# Fitting an antibody Fv to major sperm protein

How can a binder grip a surface that mixes exposed hydrocarbon, backbone edges and charges of both signs? That is the problem posed by this site, made largely of strands, on major sperm protein isoform alpha from Rhabditida. Every structure and binding effect here is a computer prediction, not a measurement.

Target sequence: MAQSVPPGDINTQPSQKIVFNAPYDDKHTYHIKITNAGGRRIGWAIKTTNMRRLSVDPPCGVLDPKEKVLMAVSCDTFNAATEDLNNDRITIEWTNTPDGAAKQFRREWFQGDGMVRRKNLPIEYNL

Starting Fv: VH: QVQLVQSGAEVKKPGASVKVSCKASGYTFTEYKMHWVRQAPGQRPEWMGWIFPLDGDTKYSQKFQDRVNLTRDTSASTVFMELINLRFEDTAIYYCIRFMEDAPWGQGTLVTVSS VL: EIVLTQSPLSLPVTLGQPASISCRSSQDLSDLDGQSYLNWFQQRPGQSPRRLIYKGSIRASGVPDRFSGSGSGTDFTLRISRVEAEDIGVYYCMQSFTEPFTFGQGTRLEIK

Predicted complex (target, then binder):
């Protein structure tokens, strides 16, 4: 079955972390370019650790081999002196799409027995 | 006080092309995608695509991929939308939009295609 | 691509009365964390649209609290608790869940 094959790699730019710079009394946006480096169409989706502070656009999609998406990550205003800055991250999850499926994201692809791969991008808040 | 200021209305004949500009101010131009949407009379708005001004990368909706070209001039903080081989049904108001955060829209540019 | 269907398409209303606009999506707009990526935009006559609601229910900055959004998954509602004259215009739902982003047909809100 197509979903029993492990999904290939993705590349991200940046590859290591997301960085926001002070001051945090205004909103900030950072961009991540996600590229399907594997040989099969994938569905991809985002999880965040702080849904109150962090927003993403878009949160999910479908990528053919070599295709890319530019995902924006926004940080709302917050009080850096009082809030925990040490454990925020964006997690990219991806899986193969079923053979013959339309190029249309389905969250059910992440709820079955198929393999889901994950990549964490920690968030660094410079003060 | 983000502002997106577009070029003025255009009247074109079928088969011609149009190039609409969108000048941005009040934010760091290179750090945000700029999207384009059009709205024909009596129709729902249609997303056309985006450009990322930092590197000039683009993505287009399949409907417009053969006819739209997005470019930018980073020194002028301006994006351009060119639509070629115009048809009567391309008559619409064309908007630039920065969707993130407050989601500001330009004021719109009416493009009328008539013979 | 994802189809959004609004109803009603025309909504006559008496000033001071509530109004509700429905938007149904051809597919679930929820991310893996359960957040729905449905936006509501208001377009007043002669003006550009402005965002009222994002993530299904969160009011954008500067939007009066008489506007509220509800629903999740495939069914969403924009509610105006007491319609004012300045609320006349066309309302669009829009999904920012996955590209290509798509809009509903619009609902024209008019005073009776």
């Amino acid at each position: 079955m197509a979903q029993s094959v492990p999904p290939g790699d993705i590349n991200t730019q940046p590859s290591q972390k997301i960085v926001f710079n002070a001051p945090y009394d205004d909103k900030h946006t950072y961009h991540i370019k996600i590229t399907n480096a594997g040989g099969r169409r994938i569905g991809w989706a985002i999880k965040t650790t702080n849904m109150r502070r962090l927003s993403v656009d878009p949160p999910c999609g479908v990528l053919d081999p070599k295709e890319k998406v530019l995902m924006a990550v926004s940080c709302d205003t917050f009080n850096a002196a009082t809030e925990d800055l040490n454990n925020d991250r964006i997690t990219i999850e991806w899986t193969n799409t079923p053979d013959g499926a339309a190029k249309q994201f389905r969250r059910e692809w992440f709820q079955g027995d198929g393999m889901v791969r994950r990549k964490n991008l920690p968030i660094e808040y410079n003060l | 006080q983000v502002q997106l200021v577009q070029s003025g209305a255009e009247v074109k004949k079928p088969g011609a092309s149009v190039k609409v500009s969108c000048k941005a101010s009040g934010y760091t131009f290179t750090e945000y995608k700029m999207h384009w949407v059009r709205q024909a009379p009596g129709q729902r708005p249609e997303w056309m695509g985006w450009i990322f001004p930092l590197d000039g990368d683009t993505k287009y909706s399949q409907k417009f991929q053969d006819r739209v070209n997005l470019t930018r001039d980073t020194s002028a903080s301006t994006v351009f939308m060119e639509l070629i081989n115009l048809r009567f049904e391309d008559t619409a108001i064309y908007y630039c939009i920065r969707f993130m955060e407050d989601a500001p829209w330009g004021q719109g540019t009416l493009v009328t295609v008539s013979s | 691509e994802i189809v959004l269907t609004q109803s009603p398409l025309s909504l006559p209303v008496t000033l001071g009365q509530p109004a509700s606009i429905s938007c149904r999506s051809s597919q679930d707009l929820s991310d893996l964390d359960g957040q729905s990526y449905l936006n509501w935009f208001q377009q007043r006559p002669g003006q550009s649209p402005r965002r009222l609601i994002y993530k299904g229910s969160i009011r954008a900055s500067g939007v009066p609290d008489r506007f509220s959004g509800s629903g999740s998954g495939t069914d969403f509602t924009l509610r105006i608790s007491r319609v004012e004259a300045e609320d006349i215009g066309v309302y669009y739902c829009m999904q920012s869940f996955t590209e290509p982003f798509t809009f509903g047909q619009g609902t024209r809100l008019e005073i009776k």

Numbering runs sequentially along each chain. Binder residues are marked HC (heavy chain) or LC (light chain), and unmarked residues are the target's. Each round tests a mutation against the parent sequence, the best design so far.

## Round 1: HC E to P at position 101

Q: In CDR-H3, HC E101 rests against target K27 and hydrogen-bonds to T29. What does proline do here?

A: It is predicted to strengthen binding and joins the parent sequence. The K27 contact survives and the T29 bond goes, while HC D57 and HC K59 gain contacts around target E67 and K68. Proline may stiffen the loop in a favorable shape.

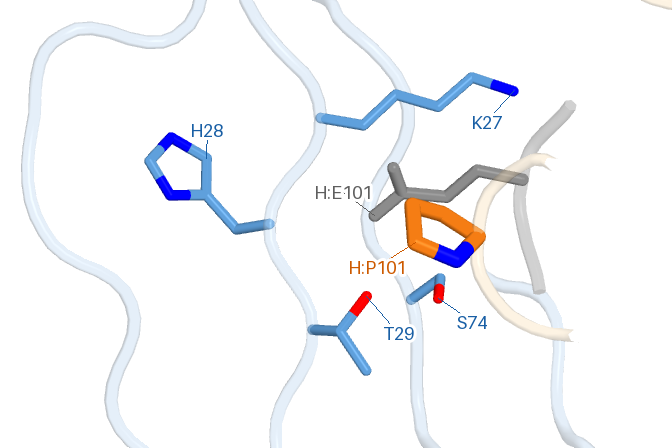
HC E to P at position 101 near target K27 and T29, with the old side chain gray, the new orange and target residues blue. Here and below, any dashes link polar atoms that lie close in one sampled model; the text counts only contacts that most of the models share.

## Round 2: HC T to N at position 28

Q: HC T28, in CDR-H1, makes no lasting target contact. Does asparagine change anything?

A: Predicted binding is about the same, so threonine stays. Asparagine finds no partner either, which probably explains the indifference.

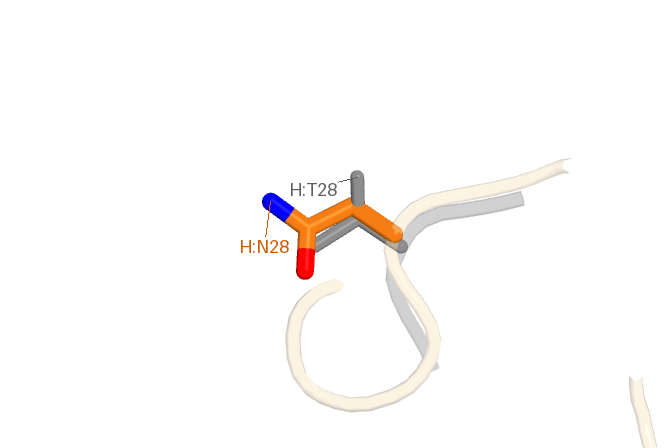
HC T to N at position 28, with no target residue close enough to draw.

## Round 3: HC-adjacent framework, LC Y to R at position 54

Q: The framework residue LC Y54 grazes target K27, S55 and D76. How does arginine fare?

A: Predicted binding hardly moves, and tyrosine remains. Arginine forms a salt bridge with D76 and a hydrogen bond to S55, but sits near the positive K27. That repulsion and contacts lost elsewhere may cancel the gains.

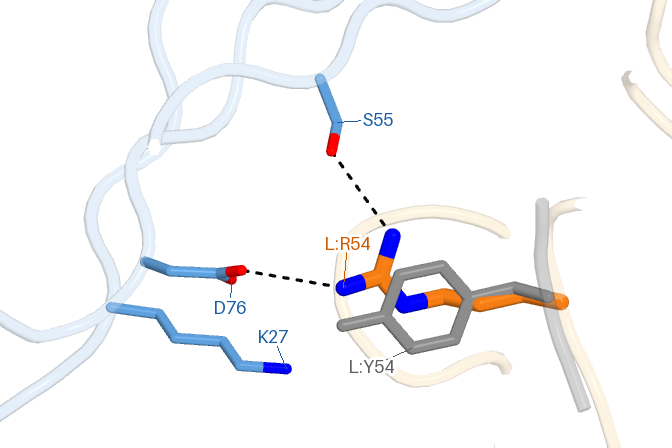
LC Y to R at position 54 with target K27, S55 and D76.

## Round 4: HC F to Y at position 52

Q: HC F52, in CDR-H2, lies against target H31 and L70. What does an added hydroxyl do?

A: It leaves predicted binding essentially unchanged and is not kept. Tyrosine touches the same residues, suggesting that the ring does the work.

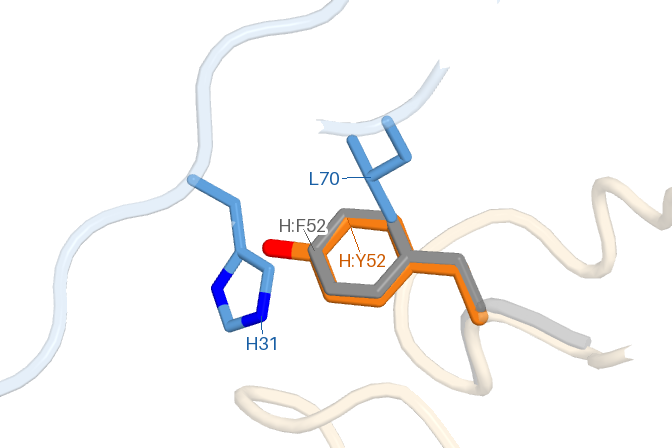
HC F to Y at position 52 with target H31 and L70.

## Round 5: LC D to Y at position 33

Q: In CDR-L1, LC D33 touches target K47 and M51 and hydrogen-bonds to the T48 backbone. What happens with tyrosine?

A: The mutation is predicted to weaken binding and is dropped. Tyrosine trades M51 and T48 for I46 and a hydrogen bond to E93, while LC D31 loses P59 and LC L32 loses K47. The bulky ring probably disturbs its neighbors.

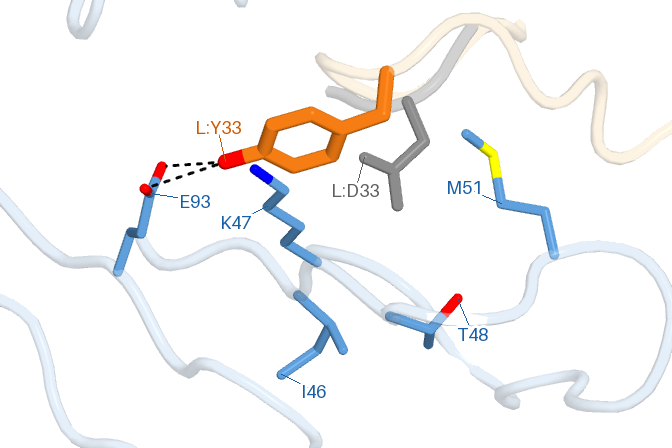
LC D to Y at position 33 with target I46, K47, T48, M51 and E93.

## Round 6: LC F to W at position 97

Q: LC F97, in CDR-L3, nestles against target P59, C60 and F105. How does tryptophan compare?

A: It is predicted to weaken binding sharply, so phenylalanine stays. No reliable binding arrangement emerges, leaving the cause uncertain, but the larger ring may not fit.

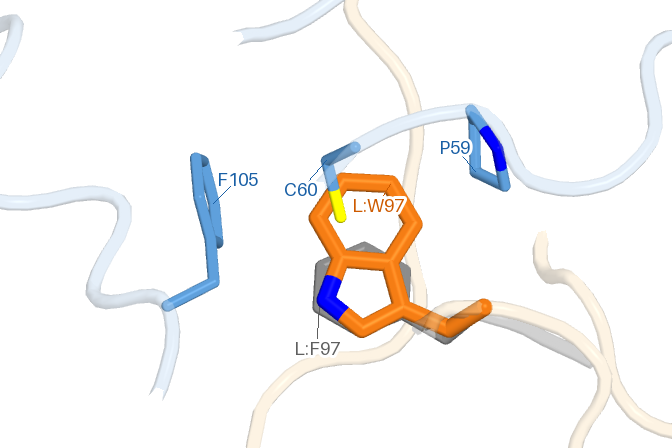
LC F to W at position 97, overlaid on the parent pose with target P59, C60 and F105.

## Round 7: HC D to E at position 57

Q: In CDR-H2, HC D57 forms salt bridges with target K33 and K68. What does a longer acid do?

A: Glutamate is predicted to weaken binding and is set aside. It keeps K33 but loses K68, and HC K59 lets go of E67 and the K68 backbone. The extra carbon likely misplaces the charge.

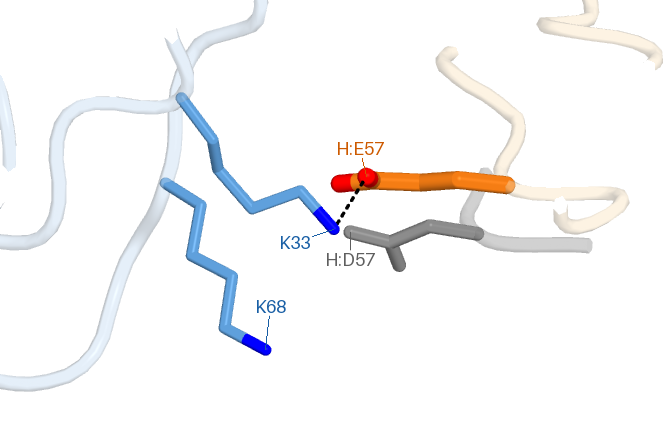
HC D to E at position 57 with target K33 and K68.

## Round 8: HC D to Q at position 57

Q: What if the same aspartate, paired with target K33 and K68, becomes glutamine?

A: A large weakening of binding is predicted, and aspartate remains. The complex is too uncertain to read contacts from. Glutamine has glutamate's length without its charge, so charge probably matters as well as reach.

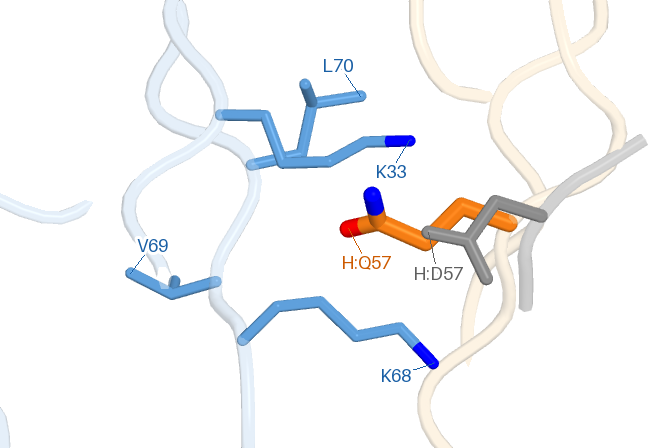
HC D to Q at position 57, overlaid on the parent pose with target K33, K68, V69 and L70.

## Round 9: LC F to L at position 97

Q: LC F97 still touches target P59, C60 and F105. What follows from leucine?

A: Leucine is predicted to strengthen binding and enters the parent sequence. It contacts C60 and makes a backbone hydrogen bond with it. LC Q27 gains hydrogen bonds to Q104 and the F105 backbone, although LC D28 loses its salt bridge to R107. A smaller side chain may let the loop settle closer.

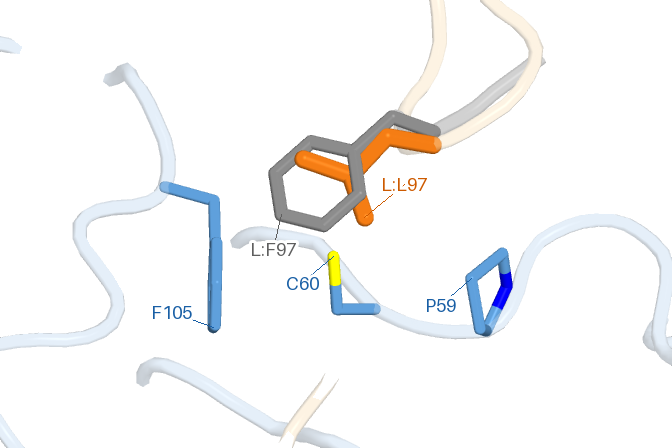
LC F to L at position 97 with target P59, C60 and F105.

## Round 10: LC D to L at position 33

Q: LC D33 meets target K47, M51 and the T48 backbone. How does leucine do there?

A: No real change in binding is predicted, so aspartate stays. Leucine keeps K47 and M51 without the T48 hydrogen bond, suggesting that fit counts for more than polarity here.

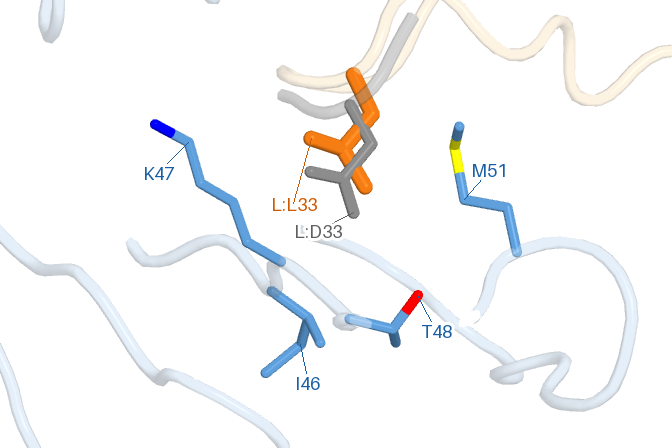
LC D to L at position 33 with target I46, K47, T48 and M51.

## Round 11: HC F to R at position 99

Q: HC F99, in CDR-H3, only brushes target D57. What does arginine bring?

A: This mutation is predicted to strengthen binding and is carried forward. Arginine forms a salt bridge with target D57, and HC D102 gains one with K27. A complementary charge likely suits this acid better than a nonpolar ring does.

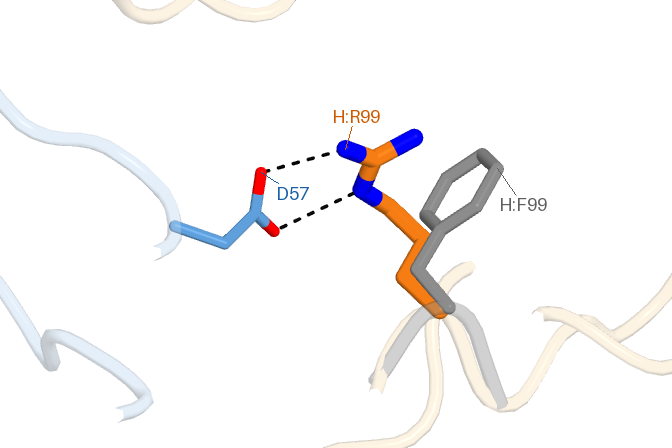
HC F to R at position 99 with target D57.

## Round 12: HC E to Y at position 31

Q: HC E31, in CDR-H1, holds target H31 through a backbone hydrogen bond. What is the effect of tyrosine?

A: Binding is predicted to weaken greatly, and glutamate is retained. No dependable complex is modelled, and the backbone contact alone does not explain why the side chain matters.

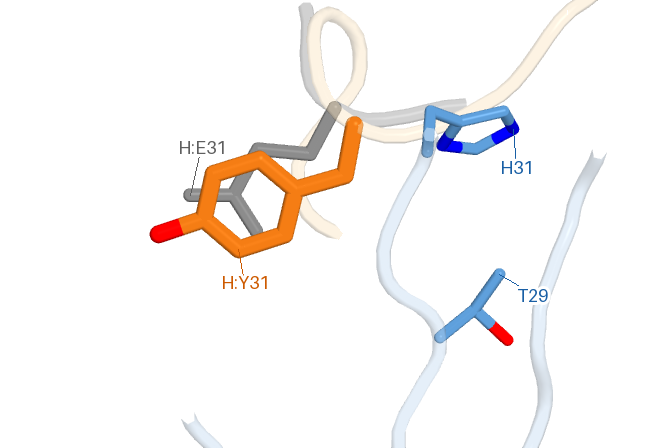
HC E to Y at position 31, overlaid on the parent pose with target T29 and H31.

## Round 13: LC Y to N at position 54

Q: LC Y54 now just skims target S55. What comes of asparagine?

A: Predicted binding holds roughly level, and the parent sequence stands. Asparagine has no persistent contact. Together with the arginine result, this suggests that the position contributes little.

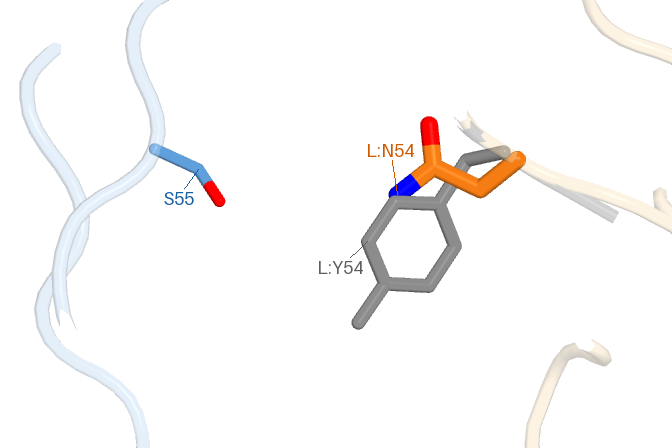
LC Y to N at position 54 with target S55.

## Round 14: HC P to E at position 101

Q: HC P101 leans on target K27. What happens if glutamate returns, now that HC R99 is present?

A: The reversal is predicted to weaken binding, so proline stays. Glutamate lies near the negative target D57, and HC R99 trades its salt bridge there for a hydrogen bond to T29. Repulsion and a looser loop may both contribute.

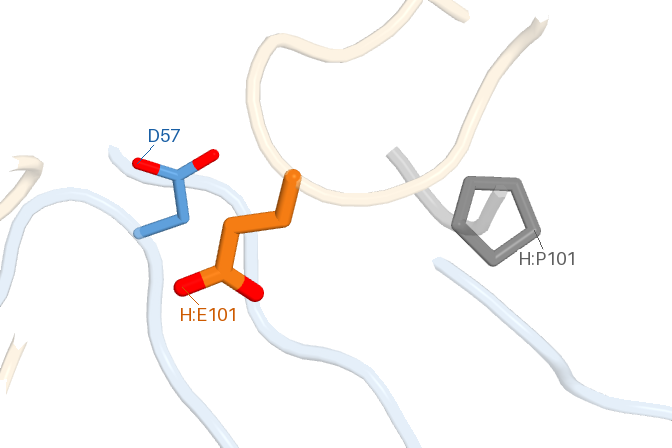
HC P to E at position 101 near target D57, with the parent overlaid on the new pose.

## Round 15: LC L to R at position 32

Q: In CDR-L1, LC L32 sits among target A45, K47, E93 and F110. How does arginine behave?

A: It is predicted to weaken binding severely and is discarded. No trustworthy pose results. Although E93 offers an opposite charge, arginine may lose hydrophobic packing and be repelled by K47.

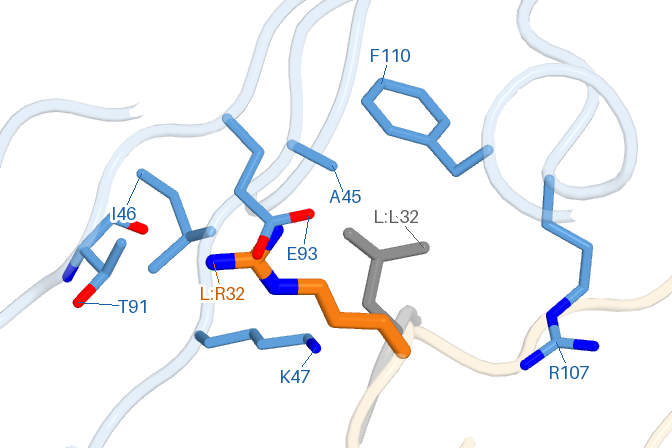
LC L to R at position 32, overlaid on the parent pose with target A45, K47, E93, R107 and F110.

## Round 16: LC D to L at position 28

Q: LC D28, also in CDR-L1, lies against target R107. What does leucine change?

A: Much weaker binding is predicted, and aspartate is kept. Leucine makes no stable contact, the binder shifts, and even HC contacts with target S55, D57 and K68 disappear. The acid may help position the loop beside the positive R107.

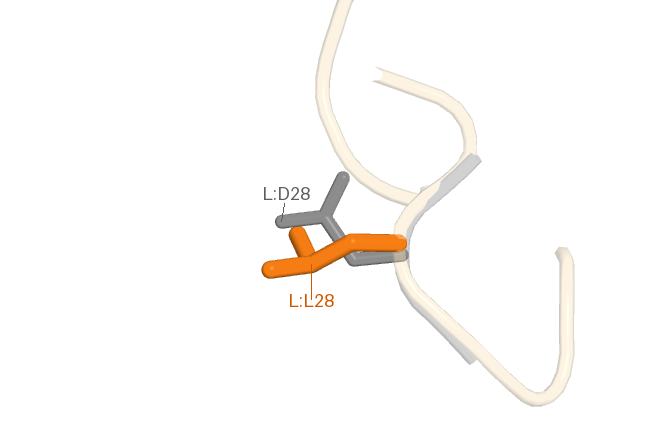
LC D to L at position 28, with the parent overlaid on the new pose and no target residue close enough to draw.

## Round 17: LC D to N at position 33

Q: LC D33 contacts target K47, M51 and the T48 backbone. What if it becomes the neutral asparagine?

A: Predicted binding is much as before, and the mutation is not adopted. Asparagine preserves those contacts, so the charge appears dispensable.

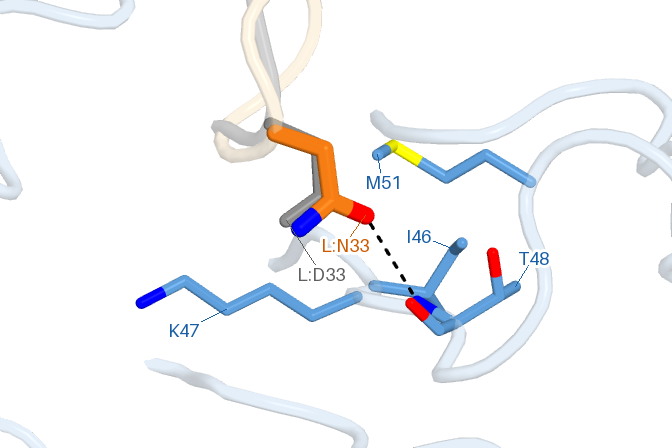
LC D to N at position 33 with target I46, K47, T48 and M51.

## The resulting design

The best design carries HC E to P at position 101, LC F to L at position 97 and HC F to R at position 99. Its modelled interface is confident, and it is predicted to bind far more strongly than the start.

Final Fv: VH: QVQLVQSGAEVKKPGASVKVSCKASGYTFTEYKMHWVRQAPGQRPEWMGWIFPLDGDTKYSQKFQDRVNLTRDTSASTVFMELINLRFEDTAIYYCIRRMPDAPWGQGTLVTVSS VL: EIVLTQSPLSLPVTLGQPASISCRSSQDLSDLDGQSYLNWFQQRPGQSPRRLIYKGSIRASGVPDRFSGSGSGTDFTLRISRVEAEDIGVYYCMQSLTEPFTFGQGTRLEIK

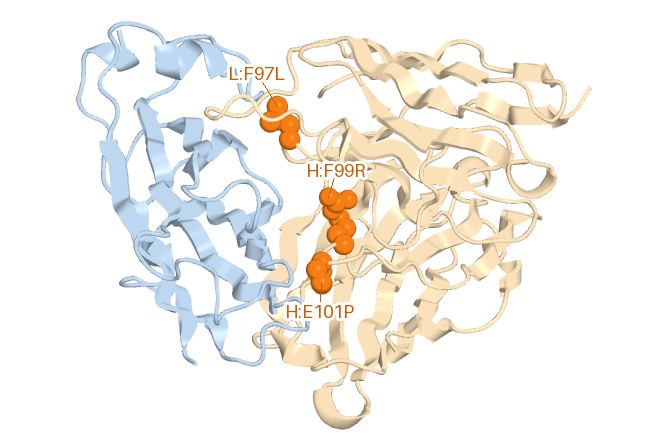
The final complex, with the target pale blue, the binder pale orange and the changed side chains as orange spheres.

## What this target wants

The predictions favor well-placed charges: a short acid at HC 57 for target K33 and K68, arginine at HC 99 for target D57, and aspartate at LC 28 beside R107. They prefer proline to glutamate at HC 101, and glutamate to tyrosine at HC 31.

For packing, they favor leucine at LC 97 against C60 and at LC 32 near A45 and F110, and accept either ring tried at HC 52 over H31 and L70. HC 28 and LC 54 tolerate the changes tested, and LC 33 accepts compact side chains, charged or not.

They argue against bulky rings at LC 33 and LC 97, arginine at LC 32, leucine at LC 28, and a longer side chain at HC 57, especially an uncharged one.